Target, an AlpA family transcriptional regulator from Frankiaceae (possibly a single domain): MGIPKLWTSKDVAGRLKVSSERVRQLSHRDDFPEPVGEVGHIRVWAENDVEEWIAKNRPDKADG

Starting antibody Fv: VH: QVQLVESGGGVVQPGRSLRLSCAASGFTVSDYTMHWVRQAPGKGLEWVALIWPFGNKAYYADSVKGRFTISRDNSKNTVYLQVNTLRAEDTALYYCARGLQLFDRFELSNFDYWGQGTLVTVSS VL: QSVLTQPPSVSAAPGQMVTISCSGSSSNIGAYEVSWYQHLPGTAPKLLIYDNNKRPSGIPDRFSGSKSGTSVTLGITGLQTGDEADYYCGTYDSNIGEIVFGGGTKLTVL

Modelled complex:
Amino acid sequence: MGIPKLWTSKDVAGRLKVSSERVRQLSHRDDFPEPVGEVGHIRVWAENDVEEWIAKNRPDKADG
Amino acid sequence: QVQLVESGGGVVQPGRSLRLSCAASGFTVSDYTMHWVRQAPGKGLEWVALIWPFGNKAYYADSVKGRFTISRDNSKNTVYLQVNTLRAEDTALYYCARGLQLFDRFELSNFDYWGQGTLVTVSS
Amino acid sequence: QSVLTQPPSVSAAPGQMVTISCSGSSSNIGAYEVSWYQHLPGTAPKLLIYDNNKRPSGIPDRFSGSKSGTSVTLGITGLQTGDEADYYCGTYDSNIGEIVFGGGTKLTVL
């Protein structure tokens, strides 16, 4: 498996068309993907993990 | 002032190994994605490997997977590339490069500082 | 057989303008930001453009980048003899899962 694309909360917010505060709230849900790591205080997710979560939990947003 | 200095290249026979080093100054390597990029004689740039700033997670080009290992020693502020089972096609100038870090975005493909390179020649 | 296609060479006279193209696909340029590098042989490569069209500090505005669909273009105006170098585009490709570069373009300033 190759390099995954990495997303910050800002990238997730852009994908879902919600605020970064809404992403912060989503990130506390038990079913939301774990970040792959953090640099300083910035958490980072793999794009494919977030897309998989969207497909299960927000099918209205899965296409774009 | 950011600086990257590669070392450890040389002339070796096929099947041998070398360890390349990239000594960094002016920044902390553990805060950045660090890369190796190579250029074979008369050819273009080819990405080889990266190591993430977290968890020491590493990724490799298919051409070197299983033979090369990237690593980092934070106490020496140094990145390494262990190059094993060298082949003639591994002959290249090997650059160390730093991934550009944006404040609110993590980018993998932007290399804002590079070293001068260390030459590996695989010759029988 | 680079996944990103660049012309092998371009040339122009001092003071003139040149463009360098880089063509890719939906799995790379069409989806991800592109960087441009200047490489004078015997020196370290240098980042000229990131995020398709942004210049790092210290890069003069006579260097520009643009993106249209699955292609990007580097523009260089007011050519100087010191611009004679190899130029590479680079980006992420999601199908390969690697960072990929174009084959490079040699700029000759005549």
């Amino acid at each position: 498996m190759g390099i995954p694309k990495l997303w910050t909360s800002k990238d997730v917010a852009g994908r879902l068309k919600v605020s970064s505060e809404r992403v912060r709230q989503l990130s506390h849900r038990d079913d939301f993907p774990e970040p792959v790591g953090e640099v300083g205080h910035i958490r980072v997710w793999a794009e494919n993990d977030v897309e998989e979560w969207i497909a299960k939990n927000r099918p209205d947003k899965a296409d774009g | 002032q950011v600086q990257l200095v590669e070392s450890g290249g040389g002339v070796v026979q096929p099947g041998r190994s070398l360890r390349l080093s990239c000594a960094a100054s002016g920044f902390t390597v553990s805060d950045y994605t660090m890369h190796w990029v190579r250029q074979a004689p008369g050819k273009g740039l080819e990405w080889v490997a990266l190591i993430w700033p977290f968890g020491n997670k590493a990724y490799y080009a298919d051409s070197v997977k299983g033979r090369f290992t990237i690593s980092r020693d934070n106490s020496k502020n140094t990145v390494y590339l262990q190059v094993n089972t060298l082949r003639a096609e591994d002959t290249a100038l090997y650059y160390c490069a730093r991934g550009l870090q944006l404040f609110d975005r993590f980018e993998l493909s932007n290399f804002d500082y590079w070293g001068q390179g260390t030459l590996v020649t695989v010759s029988s | 057989q680079s996944v990103l296609t660049q012309p092998p060479s371009v040339s122009a006279a001092p003071g003139q303008m040149v463009t360098i193209s880089c063509s890719g696909s939906s799995s790379n340029i069409g989806a991800y930001e592109v960087s441009w590098y200047q490489h004078l042989p015997g020196t370290a490569p240098k980042l000229l453009i990131y995020d398709n069209n942004k210049r790092p500090s210290g890069i003069p505005d006579r260097f520009s980048g643009s993106k249209s669909g699955t292609s990007v273009t580097l523009g260089i105006t007011g050519l100087q003899t010191g611009d004679e170098a190899d130029y590479y585009c680079g980006t992420y490709d999601s199908n390969i899962g690697e960072i990929v570069f174009g084959g490079g373009t040699k700029l000759t300033v005549l």

The site comprised the target's N-terminal loop and a strand running from Val36 to Val39. Target Ile3 lay between the antibody's heavy chain (HC) and light chain (LC), its backbone hydrogen-bonded to LC Tyr92 and Gly97, while CDR-H2 covered the strand and CDR-H3 formed salt bridges with target Lys5 and Lys10. Residues were numbered sequentially along each chain. All structures and binding outcomes were computed, not measured.

The predicted grip of the HC Trp52 to Phe mutant on the target tightened greatly, making it the current lead. In CDR-H2, the tryptophan had contacted target Pro4, Leu6 and Val36, and the phenylalanine kept the latter two. HC Pro53 gained contact with target Gly37, while HC Phe54 reached target Pro35 and formed a backbone hydrogen bond with Val36. The smaller ring, still flat and nonpolar, probably let the loop settle against the strand.

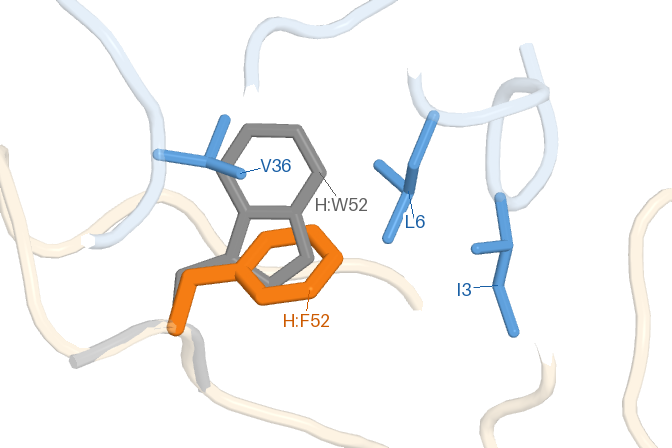
HC Trp52 to Phe, with the old side chain (gray) overlaid on the new (orange) in the new pose, beside target Ile3, Leu6 and Val36 (blue). In every panel, a dashed line is a polar contact in that particular model; the discussion ignores those that don't recur across predictions.

For HC Phe52 to Arg with HC Pro53 to Gly, the computed binding verdict was strongly unfavorable. The original pair had rested on target Leu6, Val36 and Gly37, but the mutant could not be placed reliably, leaving its contacts unknown. A charge on this nonpolar patch, a more flexible loop, or both may have been responsible.

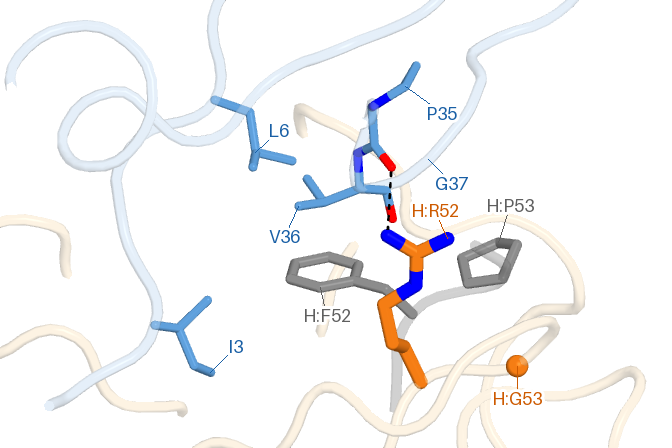
HC Phe52 to Arg and Pro53 to Gly, with target Ile3, Leu6 and Pro35 to Gly37.

Swapped into the current lead, HC Phe52 to Tyr and LC Tyr32 to His impaired predicted binding. The new tyrosine still met target Leu6 and Val36, whereas the histidine in CDR-L1 gave up a marginal contact with target Lys5. HC Pro53, Tyr59 and Leu108 lost target Gly37, Gly2 and Leu6, respectively, although HC Lys65 gained a hydrogen bond to the target Met1 backbone. The thinner packing may explain the decline, but neither change was tested alone.

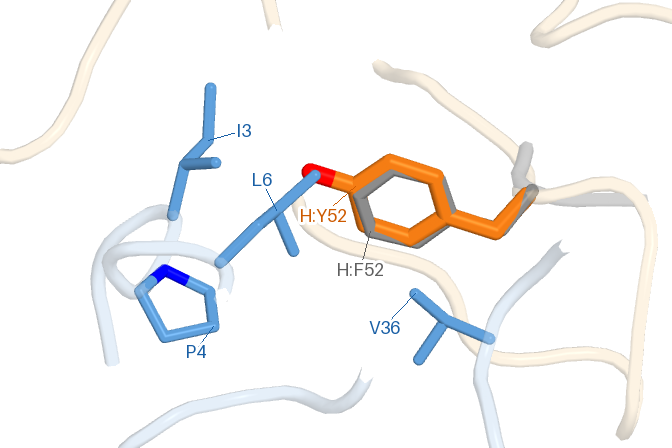
HC Phe52 to Tyr, with target Ile3, Pro4, Leu6 and Val36.

HC Phe54 to Leu and HC Gly55 to Ala, when placed in the current lead, left modelled binding about where it was and were not kept. Leucine preserved the contacts with target Pro35 through Glu38 and the backbone hydrogen bond to Val36, suggesting that these needed no aromatic ring. The alanine methyl firmed up a faint contact with target Glu34. HC Arg105 reached target Asp11, while HC Pro53 left target Gly37.

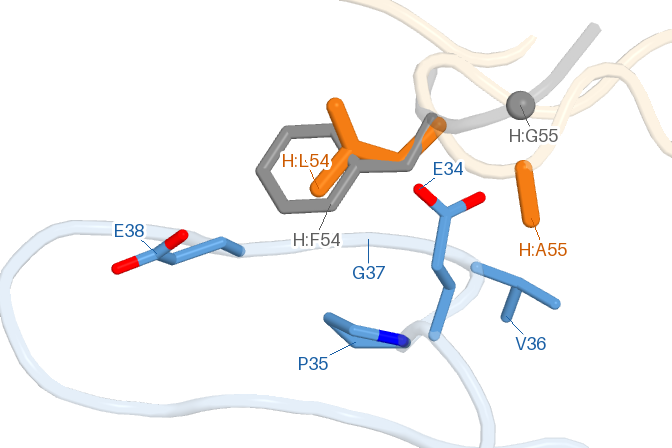
HC Phe54 to Leu and Gly55 to Ala, with target Glu34 through Glu38.

The mutant combining HC Leu102 to Trp and HC Phe106 to Tyr was predicted to bind worse than the current lead. In CDR-H3, the leucine had touched target Val36, Gly37 and Val44, and the tryptophan traded Val36 for Leu6. The tyrosine lost the phenylalanine's hold on target Leu6, and HC Pro53 lost target Gly37. Added bulk or an added hydroxyl may have fitted this nonpolar surface poorly.

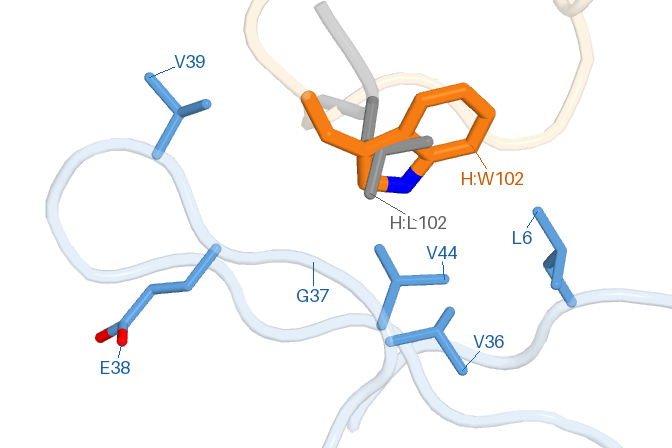
HC Leu102 to Trp, with target Leu6, Val36 through Val39, and Val44.

With HC Thr33 to Val and HC Gly99 to Asn applied, predicted binding was enhanced, and both changes entered the current lead. Neither position, in CDR-H1 and CDR-H3 respectively, held a stable target contact before or after. HC Lys65 gained a hydrogen bond to the target Met1 backbone, and HC Gln101 lost target Val39. These contacts did not clearly explain the gain, which may have arisen indirectly through loop shape.

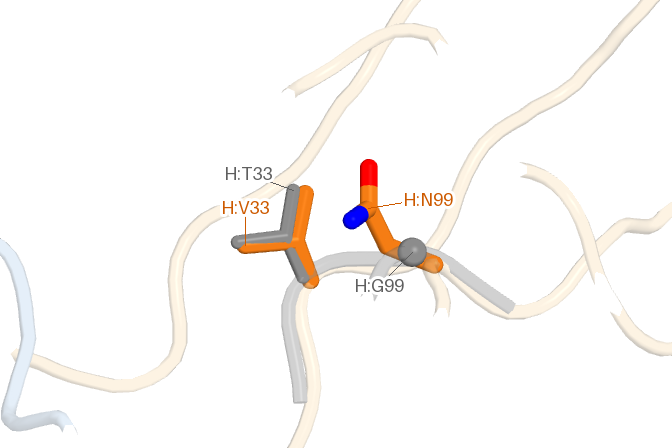
HC Thr33 to Val and Gly99 to Asn, with no target residue near enough to be drawn.

The modelled grip of the mutant carrying LC Ser94 to Lys and LC Glu98 to Asp loosened. In CDR-L3, the serine had grazed target Lys5, whereas the new lysine found no lasting partner. The aspartate, like the glutamate, only brushed target Ile3, and HC Tyr59 lost target Gly2. Repulsion between the lysines was plausible, but could not be separated from the effect of the shorter acid.

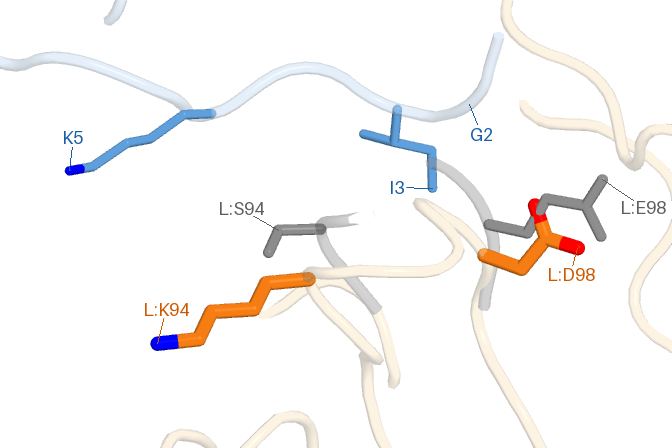
LC Ser94 to Lys and Glu98 to Asp, with target Gly2, Ile3 and Lys5.

For LC Ser94 to Tyr with LC Glu98 to Trp, the predicted verdict was strongly unfavorable. The tyrosine lost the light contact with target Lys5, and the tryptophan remained at the fringe of target Ile3. HC Gln101 regained target Val39, but LC Ile99 came away from target Ile3. The two large rings together may have distorted the loop that cradled this residue.

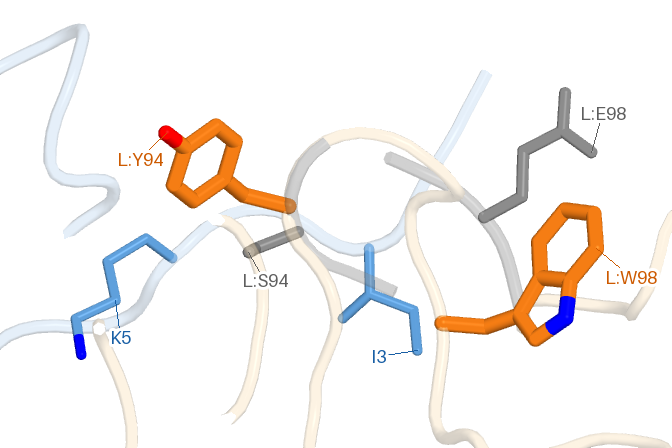
LC Ser94 to Tyr and Glu98 to Trp, with target Ile3 and Lys5.

Introduced into the current lead, HC Phe52 to Leu and LC Tyr92 to Leu impaired computed binding. HC Leu52 kept target Val36 but exchanged Leu6 for Gly37. LC Leu92, lacking a hydroxyl, lost the hydrogen bond to the target Ile3 backbone and most of the packing there. HC Phe54 also lost its bond and packing with target Val36, while HC Val33 and Pro53 met target Val39, the proline leaving Gly37. Both halves of the site were disturbed, so either change could have contributed.

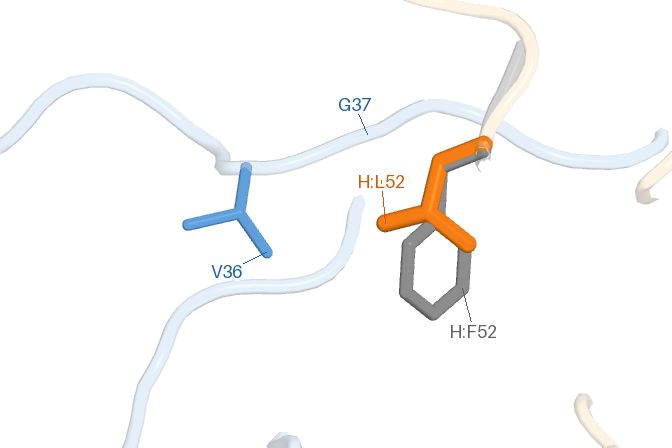
HC Phe52 to Leu, with the old binder overlaid on the new pose beside target Val36 and Gly37.

HC Phe54 to His and LC Gly97 to Asn, placed in the current lead, left expected binding essentially unchanged and were not retained. The histidine gave up the strand packing and the bond to target Val36, merely skimming Glu38. The asparagine kept the backbone bond to target Ile3 and added packing on Gly2 and Ile3. HC Phe52, Pro53 and Gln101 gained target Val39, while links to target Gly37, Asp49 and Met1 were lost from HC Pro53, Lys57 and Lys65. Gains and losses apparently balanced.

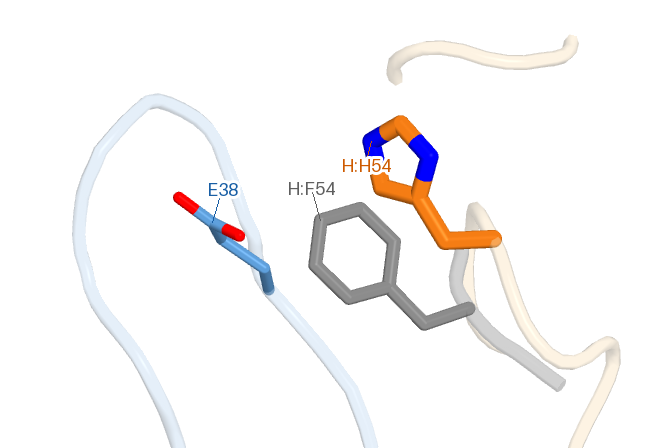
HC Phe54 to His, with the old binder overlaid on the new pose beside target Glu38.

Compared with the current lead, the HC Tyr59 to Lys mutant was predicted to bind far worse. This CDR-H2 tyrosine had lain across target Gly2, Ile3 and Pro4, and with lysine no dependable binding arrangement emerged. As the change was made alone, it suggested that a flexible, charged side chain could not replace the broad ring against this uncharged stretch.

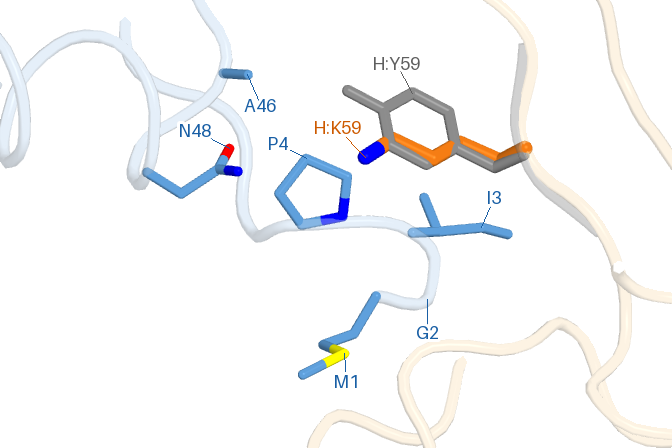
HC Tyr59 to Lys, overlaid on the earlier pose, with target Met1 through Pro4, Ala46 and Asn48.

With HC Ser109 to Gly applied, predicted binding was maintained, and the current lead stood. Neither residue at this CDR-H3 position engaged the target consistently. LC Tyr92 gained a hydrogen bond to the target Lys5 backbone and LC Ser94 settled against the same residue, without evident benefit.

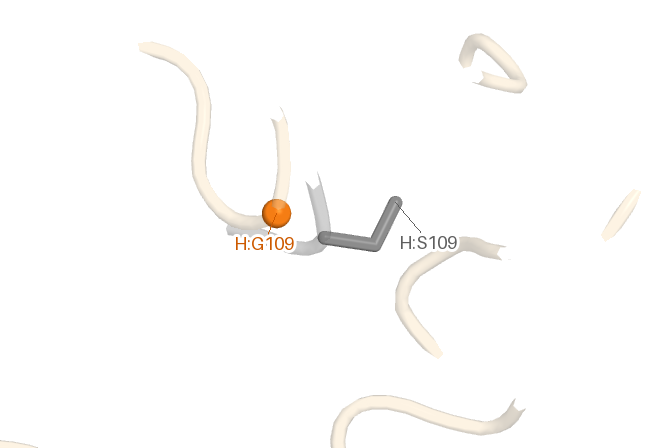
HC Ser109 to Gly, with no target residue near enough to be drawn.

The computed grip of the mutant with HC Asn56 to Gly and HC Phe103 to Glu tightened, and it became the current lead. The asparagine had made no stable contact, whereas the glycine lightly touched target Val36 and Gly37. HC position 103 exchanged faint contacts with target Val39 and Gly40 for one with Ile42. The pose shifted: HC Phe52 gained target Gly37 and Val39, HC Pro53 moved from Gly37 to Val39, and HC Phe54 lost target Pro35 and its bond to Val36. The benefit probably reflected this repacking more than direct contacts by either new residue.

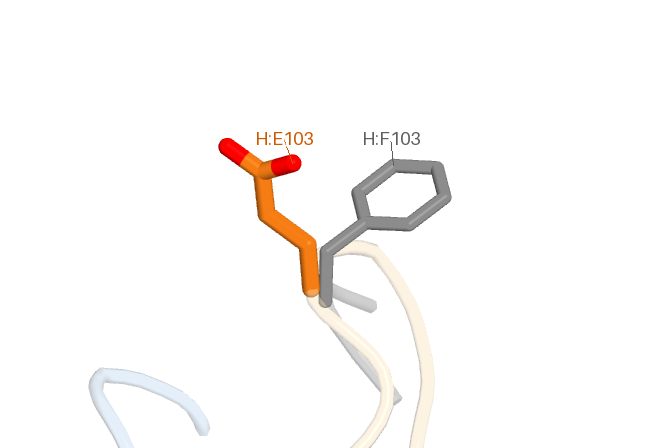
HC Phe103 to Glu, with the old binder overlaid on the new pose and no target residue near enough to be drawn.

For HC Leu102 to Tyr with LC Ser94 to Tyr, the modelled verdict was neutral, and neither change was kept. HC Tyr102 lost the leucine's slight contact with target Ile42, while LC Tyr94 lay against target Lys5 as the serine now did. Tyrosine was therefore tolerated at LC position 94 here, suggesting that its earlier poor result depended on the accompanying LC Trp98 or on the earlier pose.

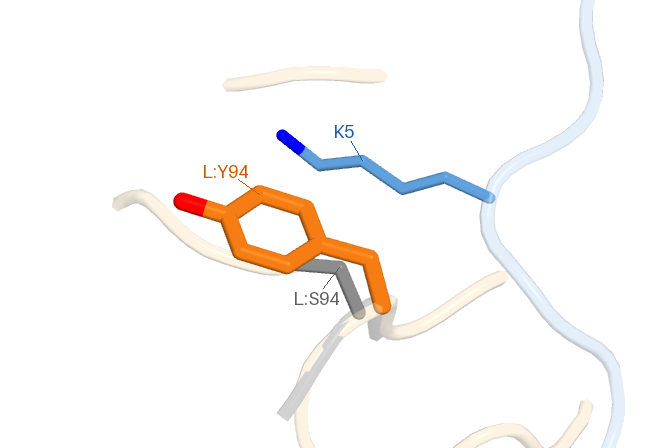
LC Ser94 to Tyr, with target Lys5.

Swapped into the current lead, HC Phe52 to Ser and HC Asp104 to Leu severely impaired predicted binding. The phenylalanine had spanned target Leu6, Val36, Gly37, Val39 and Val44, while the aspartate only grazed Ile42. No trustworthy pose was obtained. Replacing the central ring with a small polar group seemed the likelier cause, although the changes were not separated.

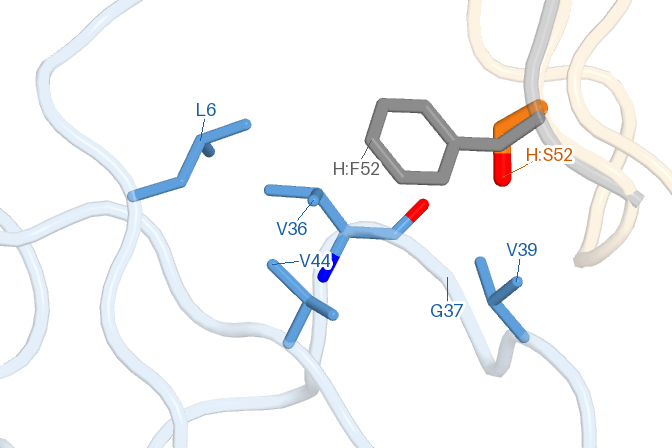
HC Phe52 to Ser, overlaid on the earlier pose, with target Leu6, Val36, Gly37, Val39 and Val44.

The best design overall carried HC Thr33 to Val, Trp52 to Phe, Asn56 to Gly, Gly99 to Asn and Phe103 to Glu, with the LC unchanged. It was predicted to bind far better than the start, through a confidently modelled interface.

Final sequence: VH: QVQLVESGGGVVQPGRSLRLSCAASGFTVSDYVMHWVRQAPGKGLEWVALIFPFGGKAYYADSVKGRFTISRDNSKNTVYLQVNTLRAEDTALYYCARNLQLEDRFELSNFDYWGQGTLVTVSS VL: QSVLTQPPSVSAAPGQMVTISCSGSSSNIGAYEVSWYQHLPGTAPKLLIYDNNKRPSGIPDRFSGSKSGTSVTLGITGLQTGDEADYYCGTYDSNIGEIVFGGGTKLTVL

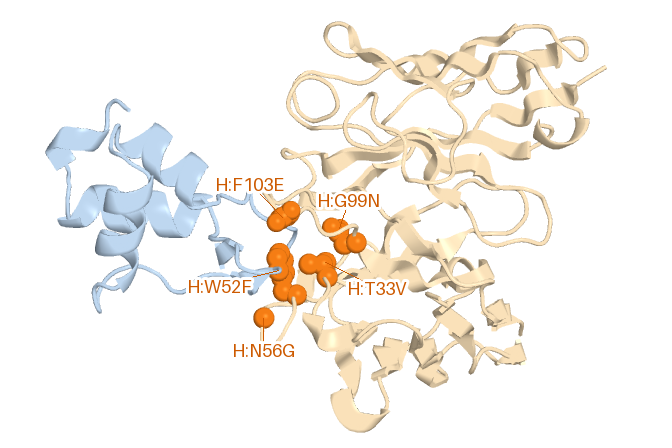
The final complex, with the target pale blue, the binder pale orange and side chains differing from the start as orange spheres.

Taken together, the predictions favored a binder that covered two largely nonpolar features. At the target's N-terminal loop, Ile3 was enclosed by aromatic and aliphatic side chains from HC Trp47, Leu50, Tyr59 and Leu108 and LC Tyr92 and Ile99, while LC Tyr92 and Gly97 hydrogen-bonded to the target backbone. The patch formed by target Leu6, Val36, Val39 and Val44 was best served by phenylalanine at HC position 52, supported by HC Pro53 and Phe106. Outside this core, the predictions favored HC Val33 with Asn99 and HC Gly56 with Glu103, each only as a pair, and tolerated variation at HC position 54.

The clearest choices to avoid were lysine at HC position 59 and the bulkier tryptophan at HC position 52. Less certainly, because they came in pairs, the predictions also disfavored charged, hydroxyl-bearing or aliphatic residues at HC position 52, loss of LC Tyr92, enlargement of HC positions 102 and 106 together, and either Lys with Asp or two large rings at LC positions 94 and 98.